User: The target is ribulose-phosphate 3-epimerase from Bacteria candidate phyla: MGMQVIPAINTISFGEAERQIKQAAEFSNWIHIDVVDGVFAPNVTWGAPEELKLLVASGQPLVANFEIHLMVENPEQVLKSWLEAGLPNEALAKAGAKRIIVHLEAMQDPAYILETCKNYEAEAMLAINPETPTDNLMPYLHEFKYCQTLAVSPGLAGQQFQKPVLEKIKFLRQKFPDVKIEVDGGINLETAKLCKDAGADIIVSASYVFGSPDPKGAYEELVKATSD

The starting nanobody, numbered sequentially like the target, is: EVQLVESGGGLVQPGGSLRLSCAASGFTFFLYGMSWVRQAPGKGLEWVATINHLGNRIDYVDSVKGRFTISRDNAKKSLYLQMNSLRAEDTAVYYCAKGYRKIGEFDYRGQGTLVTVSS

This is the structural model for those sequences.
């Protein structure tokens, strides 16, 4: 019973994001896009929903589900734009599985996020920073069926995995057996195995995959390392 | 069934104060941002104030900044509007609305509470 592995795009430019998205779509059904606004975290990434919409609509055989990790101060303000960007029009949006990840630390209106994601038949995932305790997350997990434990500070790719996150994963697995747990940040072969053993369902990797001369090979190593 | 019951309105002289209350039921109150909206006689609906689900982010329309204070008590499922330094142009029916701000997307269902500011 294997864990899901999702390659992550954390780039400054659309050109590099497009290249990595097209590459990732050849080996993964899911692609994670980091969106950082320079306010929630100190750096800025490419994060233009209209450019993603154009990429998806280009007539190329791009078959992928997107999860959008909004590391932004006002996620409610950009939510619809990203939901619309996952497919070229609203009728096709019902055909695809999509996920929006918002941070508890930035969220202003949980009901709006949940209702809007539901209207687009998308999954809402609630993330916490490494320093945010699981107690703050627990009241929301009766409504949010997906959660993310970020294992590095939000923003930059390539940061070191913070091992105390493993205790969060174990606690959430025990308390909420039906909630899906994603781990983002600092993923390599060793930390992927640790996350699997702690009870995570999904791991997200940017630099291990795209920092490799062979991103597909690196991705497949992560899948093998987390397989039973 | 969602219910929003406003109270606390009345007749007050210019410069006076009122505290409006809204009792909410039929939904998970702490998940929602809440707003006050108002409708002056013969006018359209105007947004007044919004408060997020935790009470730690608040916005006001410019005409009431410094005079009105929105607050909430999640344990009591209640929303409040303290109105000070009232002016004639504040005369309106005030409605409690479920939802995070932006005009046109407010879910208001109560009868409202009338505030009349008059000499």

All structures and binding effects here are computed estimates, untested by experiment.

Is the binder variant with p.Phe30Ile, p.His53Phe and p.Arg57Lys stronger than the starting sequence?

Advisor: Yes, it is predicted to be stronger. In CDR2, Phe53 gives up histidine's hydrogen bonds to target Gln108 and Tyr140 but adds packing against Met107. Lys57 loses the salt bridge to target Glu73. In CDR1, Ile30 still rests on target Pro139 and Tyr140, Leu31 gains packing on target Ala111 and Leu114, and Tyr32 loses its hydrogen bond to target Glu115. Nonpolar contact may outweigh the polar losses, though no substitution can be credited alone. This becomes the parent sequence.

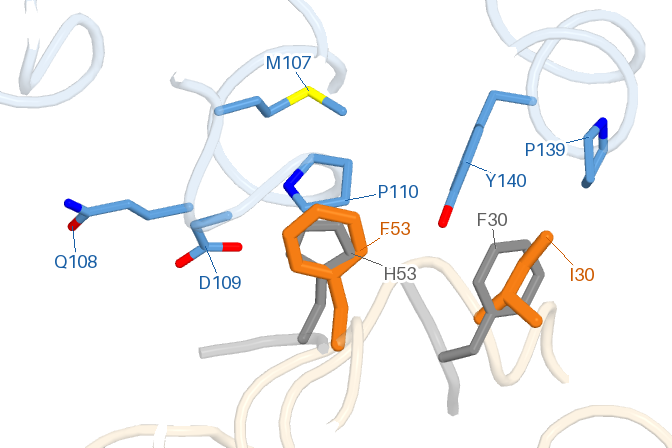
Binder p.His53Phe and p.Phe30Ile near target Met107, Pro139 and Tyr140, with old side chains gray, new ones orange and target residues blue. These views use one predicted model apiece and draw its polar contacts as dashes; the text follows the consensus of the predictions, so the two can differ.

User: Categorise p.Thr28Asn: affinity-enhancing, affinity-reducing or affinity-neutral.

Advisor: Affinity-neutral, by prediction. Both small polar side chains hydrogen-bond to target Glu143, which probably makes them interchangeable here. Binder Phe53 also picks up target Leu104, without evident benefit. The parent sequence keeps Thr28.

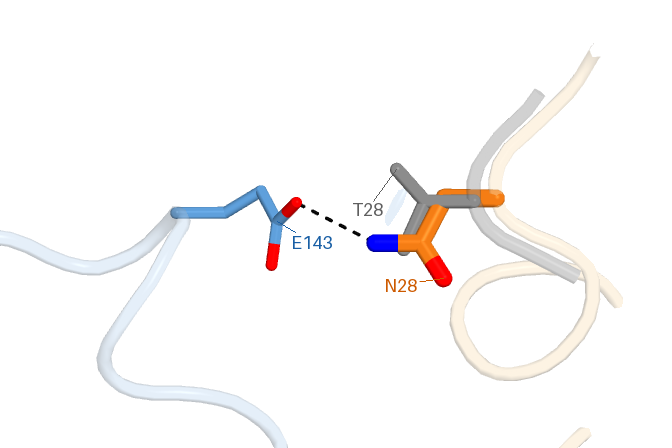
Binder p.Thr28Asn beside target Glu143.

User: What would you anticipate from p.Ile30Phe, p.Leu31Ile and p.Arg101Gly?

Advisor: A large predicted decline, with no reliable bound structure. In the parent sequence, Leu31 lies against target Pro110, Ala111, Leu114 and Glu143 and shares a backbone hydrogen bond with Ala111. Isoleucine branches closer to the backbone and might disturb that fit, while glycine could loosen CDR3, but neither idea is tested separately.

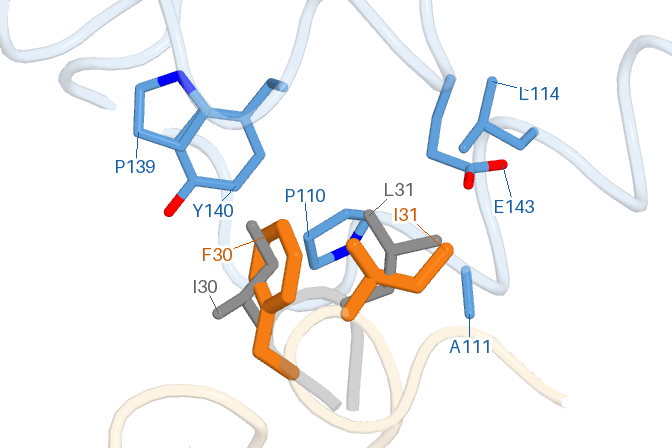
Binder p.Leu31Ile and p.Ile30Phe near target Ala111, Leu114 and Tyr140.

User: Is p.Ile30Tyr with p.Phe53Leu and p.Arg101Lys an upgrade?

Advisor: No, it is modelled as a severe downgrade, and the binder cannot be placed with confidence. Leucine removes the flat ring lying against target Met107, Gln108, Pro110 and Tyr140, and tyrosine adds bulk beside target Pro139. Either might spoil the fit. Binder Arg101 only grazes target Asp109, so it has little contact to lose.

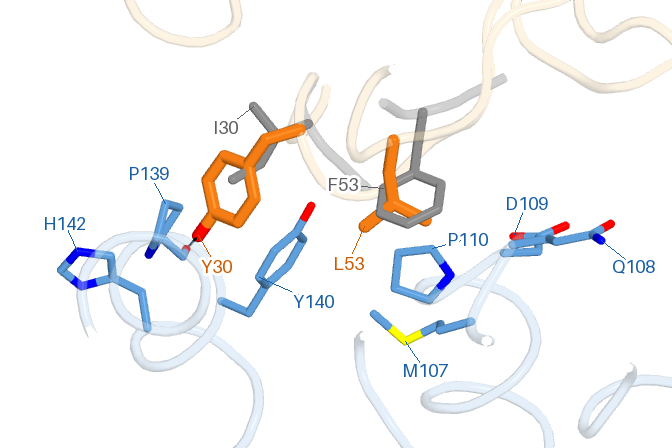
Binder p.Phe53Leu and p.Ile30Tyr near target Pro110, Pro139 and Tyr140.

User: My colleague thinks p.Phe53His, p.Ile58Thr and p.Ile103Leu together weaken binding. Is that true?

Advisor: Yes, the prediction agrees. His53 keeps the ring's packing partners and hydrogen-bonds to target Tyr140 and the Met107 backbone. Leu103 newly reaches target Glu76 and Asp109, while binder position 58 makes no lasting contact either way. These added contacts do not explain the decline, and the parent sequence stands.

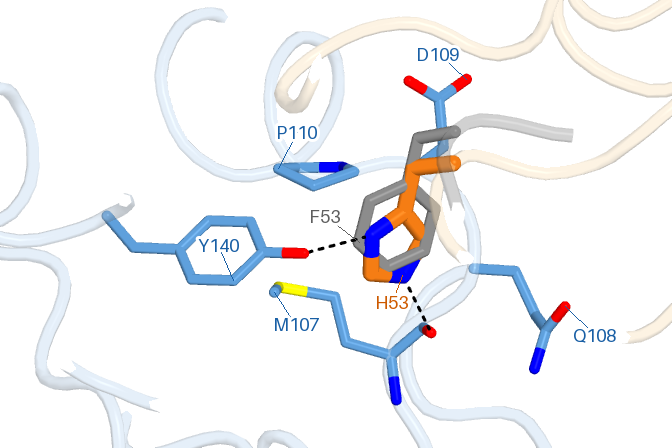
Binder p.Phe53His among target Met107, Pro110 and Tyr140.

User: Do p.Lys102Gly, p.Ile103Leu and p.Glu105Pro make a stronger binder than the parent sequence?

Advisor: Yes, stronger binding is predicted. Leu103 settles against target Glu76 and Tyr112, where isoleucine has no stable contact. Binder positions 102 and 105 stay out of the interface, but glycine and proline may reshape CDR3. Elsewhere, the Gly33 backbone hydrogen-bonds to target Asp109 and Asn52 to the target Met107 backbone, while Leu31 loses much of its packing. All three substitutions enter the parent sequence.

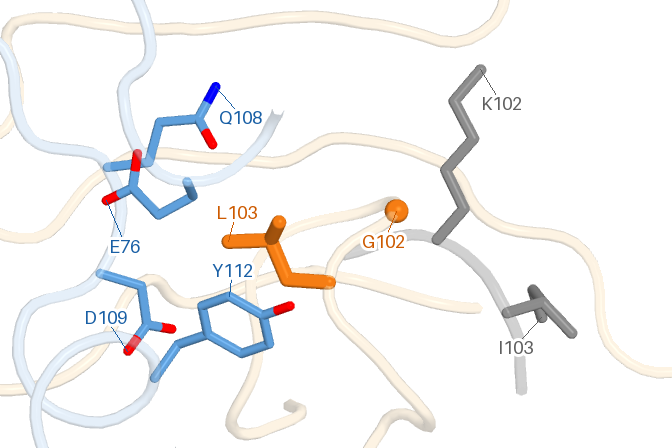
Binder p.Ile103Leu and p.Lys102Gly near target Glu76 and Tyr112, with the old binder overlaid on the new pose.

User: What outcome would you expect from p.Leu31Arg, p.Phe53Ile and p.Tyr100Ser?

Advisor: A steep decline in predicted binding, with no dependable pose. This step puts a charge where leucine sits by target Ala111 and Glu143. It also removes two aromatic rings, one against target Pro110 and Tyr140, the other against Gln108. Lost packing is a plausible cause.

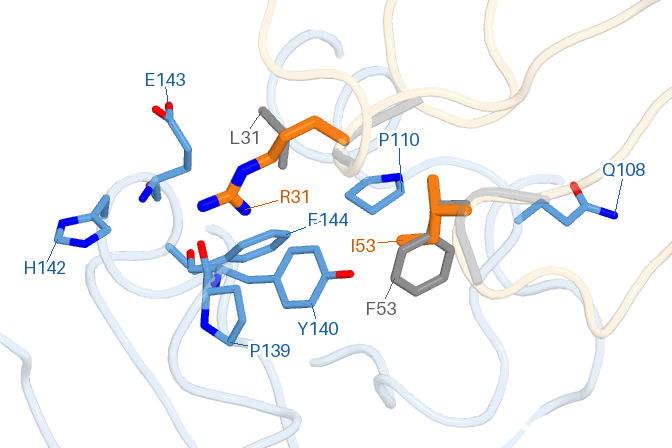
Binder p.Phe53Ile and p.Leu31Arg near target Pro110, Tyr140 and Glu143, with the variant overlaid on the earlier pose.

User: Is p.Phe53His alone an upgrade?

Advisor: Yes, a predicted upgrade. Like phenylalanine, histidine fits against target Leu104, Met107, Pro110 and Tyr140, but it also hydrogen-bonds to Tyr140 and the Leu104 backbone. Binder Asn56 gains a hydrogen bond to the target Glu105 backbone and Lys57 meets target Met107, although backbone bonds to target Gln108 and Asp109 disappear. A ring with polar nitrogens seems to suit this site. Since the same substitution belongs to a losing combination in step five, its value probably depends on the surrounding sequence. His53 joins the parent sequence.

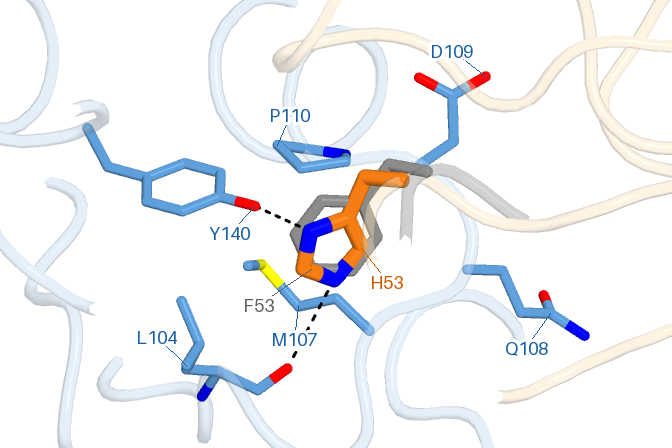
Binder p.Phe53His among target Leu104, Met107, Pro110 and Tyr140.

User: How would you categorise the effect of p.Leu31Tyr, p.Tyr32Leu and p.Tyr100Phe on affinity?

Advisor: Strongly affinity-reducing, as computed, with no trustworthy complex. Tyrosine may be too large for leucine's place by target Leu114 and Glu143. Binder position 32 also loses the ring resting on target Ala111, and position 100 loses its hydroxyl, so the cause is unresolved.

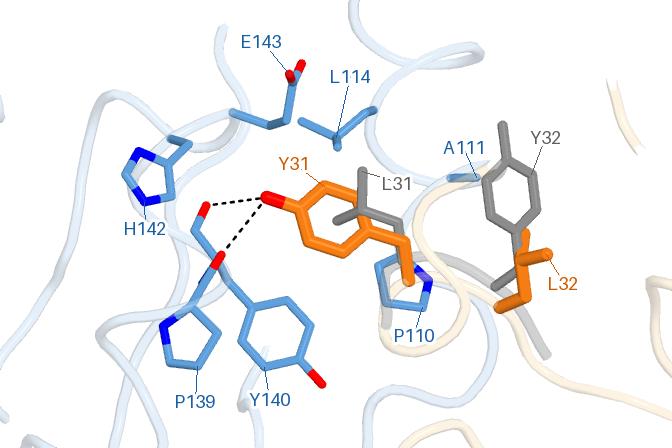
Binder p.Leu31Tyr and p.Tyr32Leu near target Ala111, Leu114 and Glu143.

User: My colleague expects poorer binding from p.Leu31Phe, p.Gly33His and p.Asn52Gln. Do you agree?

Advisor: Yes, far poorer binding is predicted, and the binder's placement is uncertain. Every substitution here adds size. Gly33 only brushes target Gln108 and Asp109, but there may be no room for a ring, and the longer glutamine could misplace the hydrogen bond Asn52 makes to the target Met107 backbone.

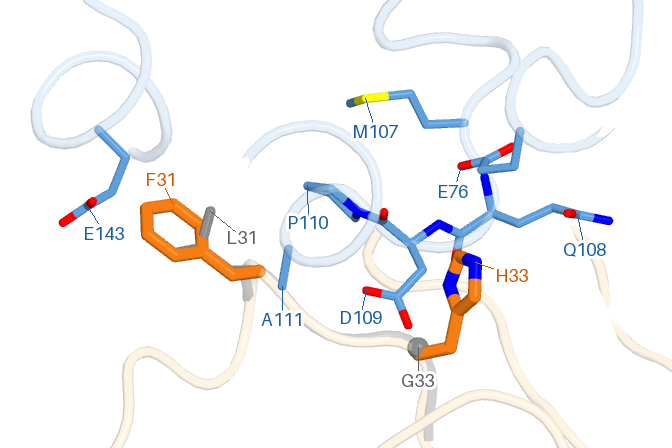
Binder p.Leu31Phe and p.Gly33His near target Gln108, Asp109 and Ala111, with the variant superimposed on the earlier pose.

User: Is the variant with p.Leu31Tyr, p.His53Met and p.Leu103Lys a stronger binder?

Advisor: No, it is predicted to be much weaker, with no convincing docked arrangement. Methionine cannot reproduce the histidine ring's hydrogen bonding, and tyrosine again enlarges binder position 31. Lysine could in principle pair with target Glu76, but may sacrifice leucine's packing against target Tyr112.

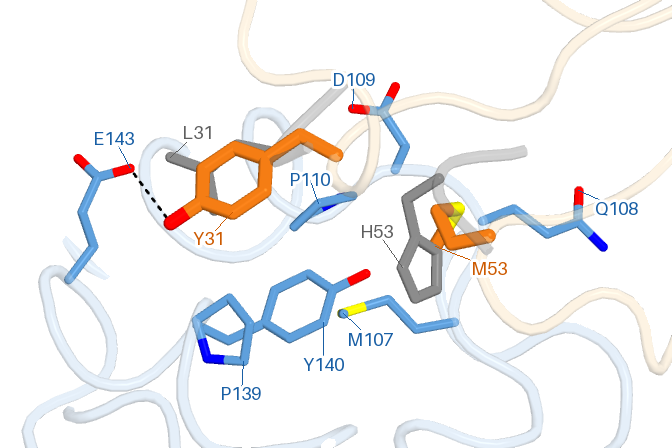
Binder p.His53Met and p.Leu31Tyr near target Met107, Tyr140 and Glu143.

User: Would you class p.His53Phe, p.Leu54Arg and p.Lys57Arg as enhancing, reducing or neutral?

Advisor: Sharply reducing for predicted affinity. Phe53 keeps the packing and gains a backbone bond to target Gln108, but drops the hydrogen bonds to Leu104 and Tyr140. In the parent sequence, Lys57 forms a salt bridge with target Glu73, hydrogen-bonds to Asn74 and lies along Ala106 and Met107; arginine touches only Gln108. Arg54 still contacts target Leu104, while binder Asn52 and Asn56 lose their bonds to the target backbone. Keeping a positive charge at position 57 apparently does not suffice to preserve this polar network.

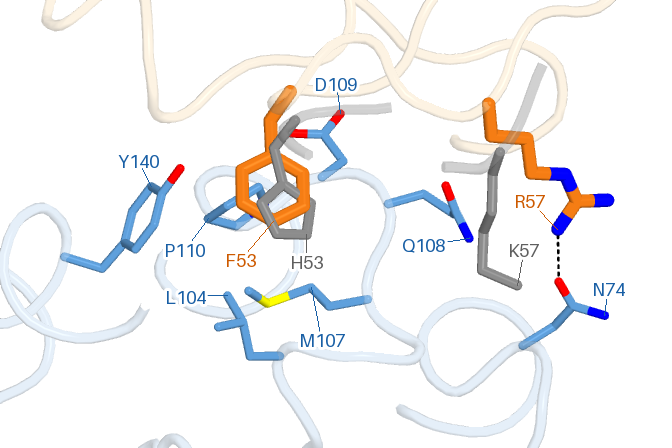
Binder p.His53Phe and p.Lys57Arg near target Asn74, Leu104, Gln108 and Tyr140.

User: If you tried p.Asn56Tyr, p.Lys57Gln and p.Tyr100Phe, what would you anticipate?

Advisor: A major decline in modelled binding, without a credible pose. Glutamine lacks the charge to form a salt bridge with target Glu73, and bulky tyrosine may forfeit asparagine's bond to the target Glu105 backbone. The share due to Phe100 is unknown.

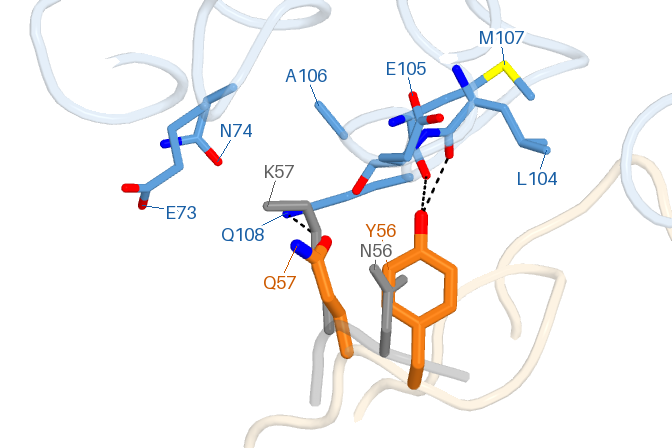
Binder p.Lys57Gln and p.Asn56Tyr near target Glu73, Asn74 and Glu105.

User: Is reverting through p.Ile30Phe, p.His53Phe and p.Pro105Glu an upgrade?

Advisor: No, a large predicted downgrade. Phe30 keeps target Tyr140 but loses Pro139. Phe53 again trades the hydrogen bonds to target Leu104 and Tyr140 for a backbone bond to Gln108, and binder Asn52 and Asn56 again release the target backbone. Binder position 105 has no steady contact either way, so any effect there is probably indirect.

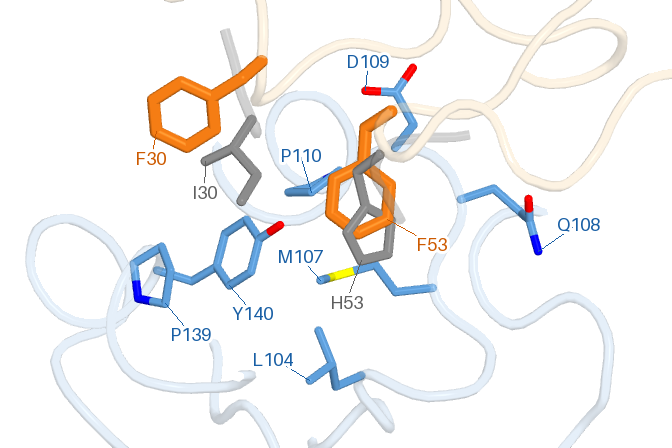
Binder p.His53Phe and p.Ile30Phe near target Leu104, Pro139 and Tyr140.

User: My colleague suspects that p.Gly33Ile, p.His53Gln and p.Tyr100Leu impair binding. What is your opinion?

Advisor: The prediction backs your colleague: binding is far weaker, with no well-defined complex. Glutamine can hydrogen-bond but lacks histidine's flat ring, leucine removes the aromatic face against target Gln108, and isoleucine may crowd the space glycine leaves open.

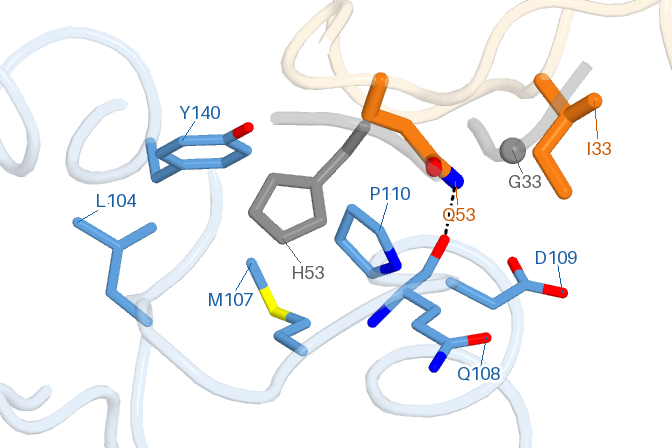
Binder p.His53Gln and p.Gly33Ile near target Gln108, Asp109 and Tyr140.

User: Which design comes out best, and what does this target want?

Advisor: The best is the parent sequence from step eight: EVQLVESGGGLVQPGGSLRLSCAASGFTFILYGMSWVRQAPGKGLEWVATINHLGNKIDYVDSVKGRFTISRDNAKKSLYLQMNSLRAEDTAVYYCAKGYRGLGPFDYRGQGTLVTVSS

It carries p.Phe30Ile, p.Arg57Lys, p.Lys102Gly, p.Ile103Leu and p.Glu105Pro, with the original His53 restored. It is predicted to bind far better than the start, through a confidently modelled interface.

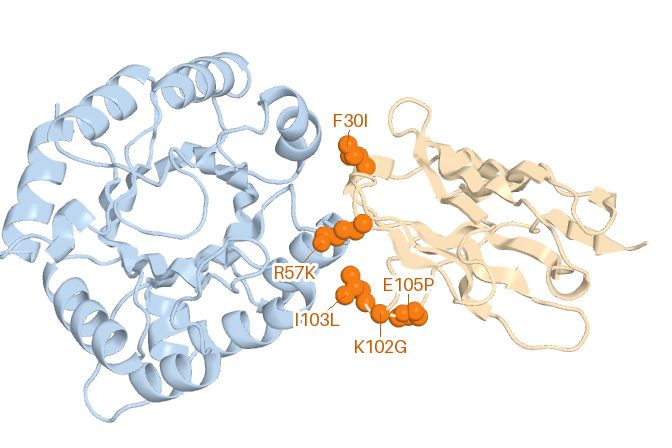
The final complex, with the target pale blue, the binder pale orange and side chains differing from the start as orange spheres.

The predictions favor a CDR2 that combines packing with hydrogen bonds. The clearest evidence is for His53, a polar ring between target Leu104, Met107, Pro110 and Tyr140. Around it, the short amides Asn52 and Asn56 bond to the target backbone, and Lys57 reaches target Glu73 and Asn74.

They also favor medium aliphatic side chains: Ile30 against target Pro139 and Tyr140, Leu31 against target Leu114 and Glu143, and Leu103 against target Glu76 and Tyr112. Aromatic Tyr32 and Tyr100 cover target Ala111 and Gln108, respectively.

They argue against replacing binder Leu31 or Tyr100, enlarging Gly33, removing the ring at position 53 or dismantling CDR2's polar contacts. These cautions come from combined substitutions, so each individual preference remains an inference.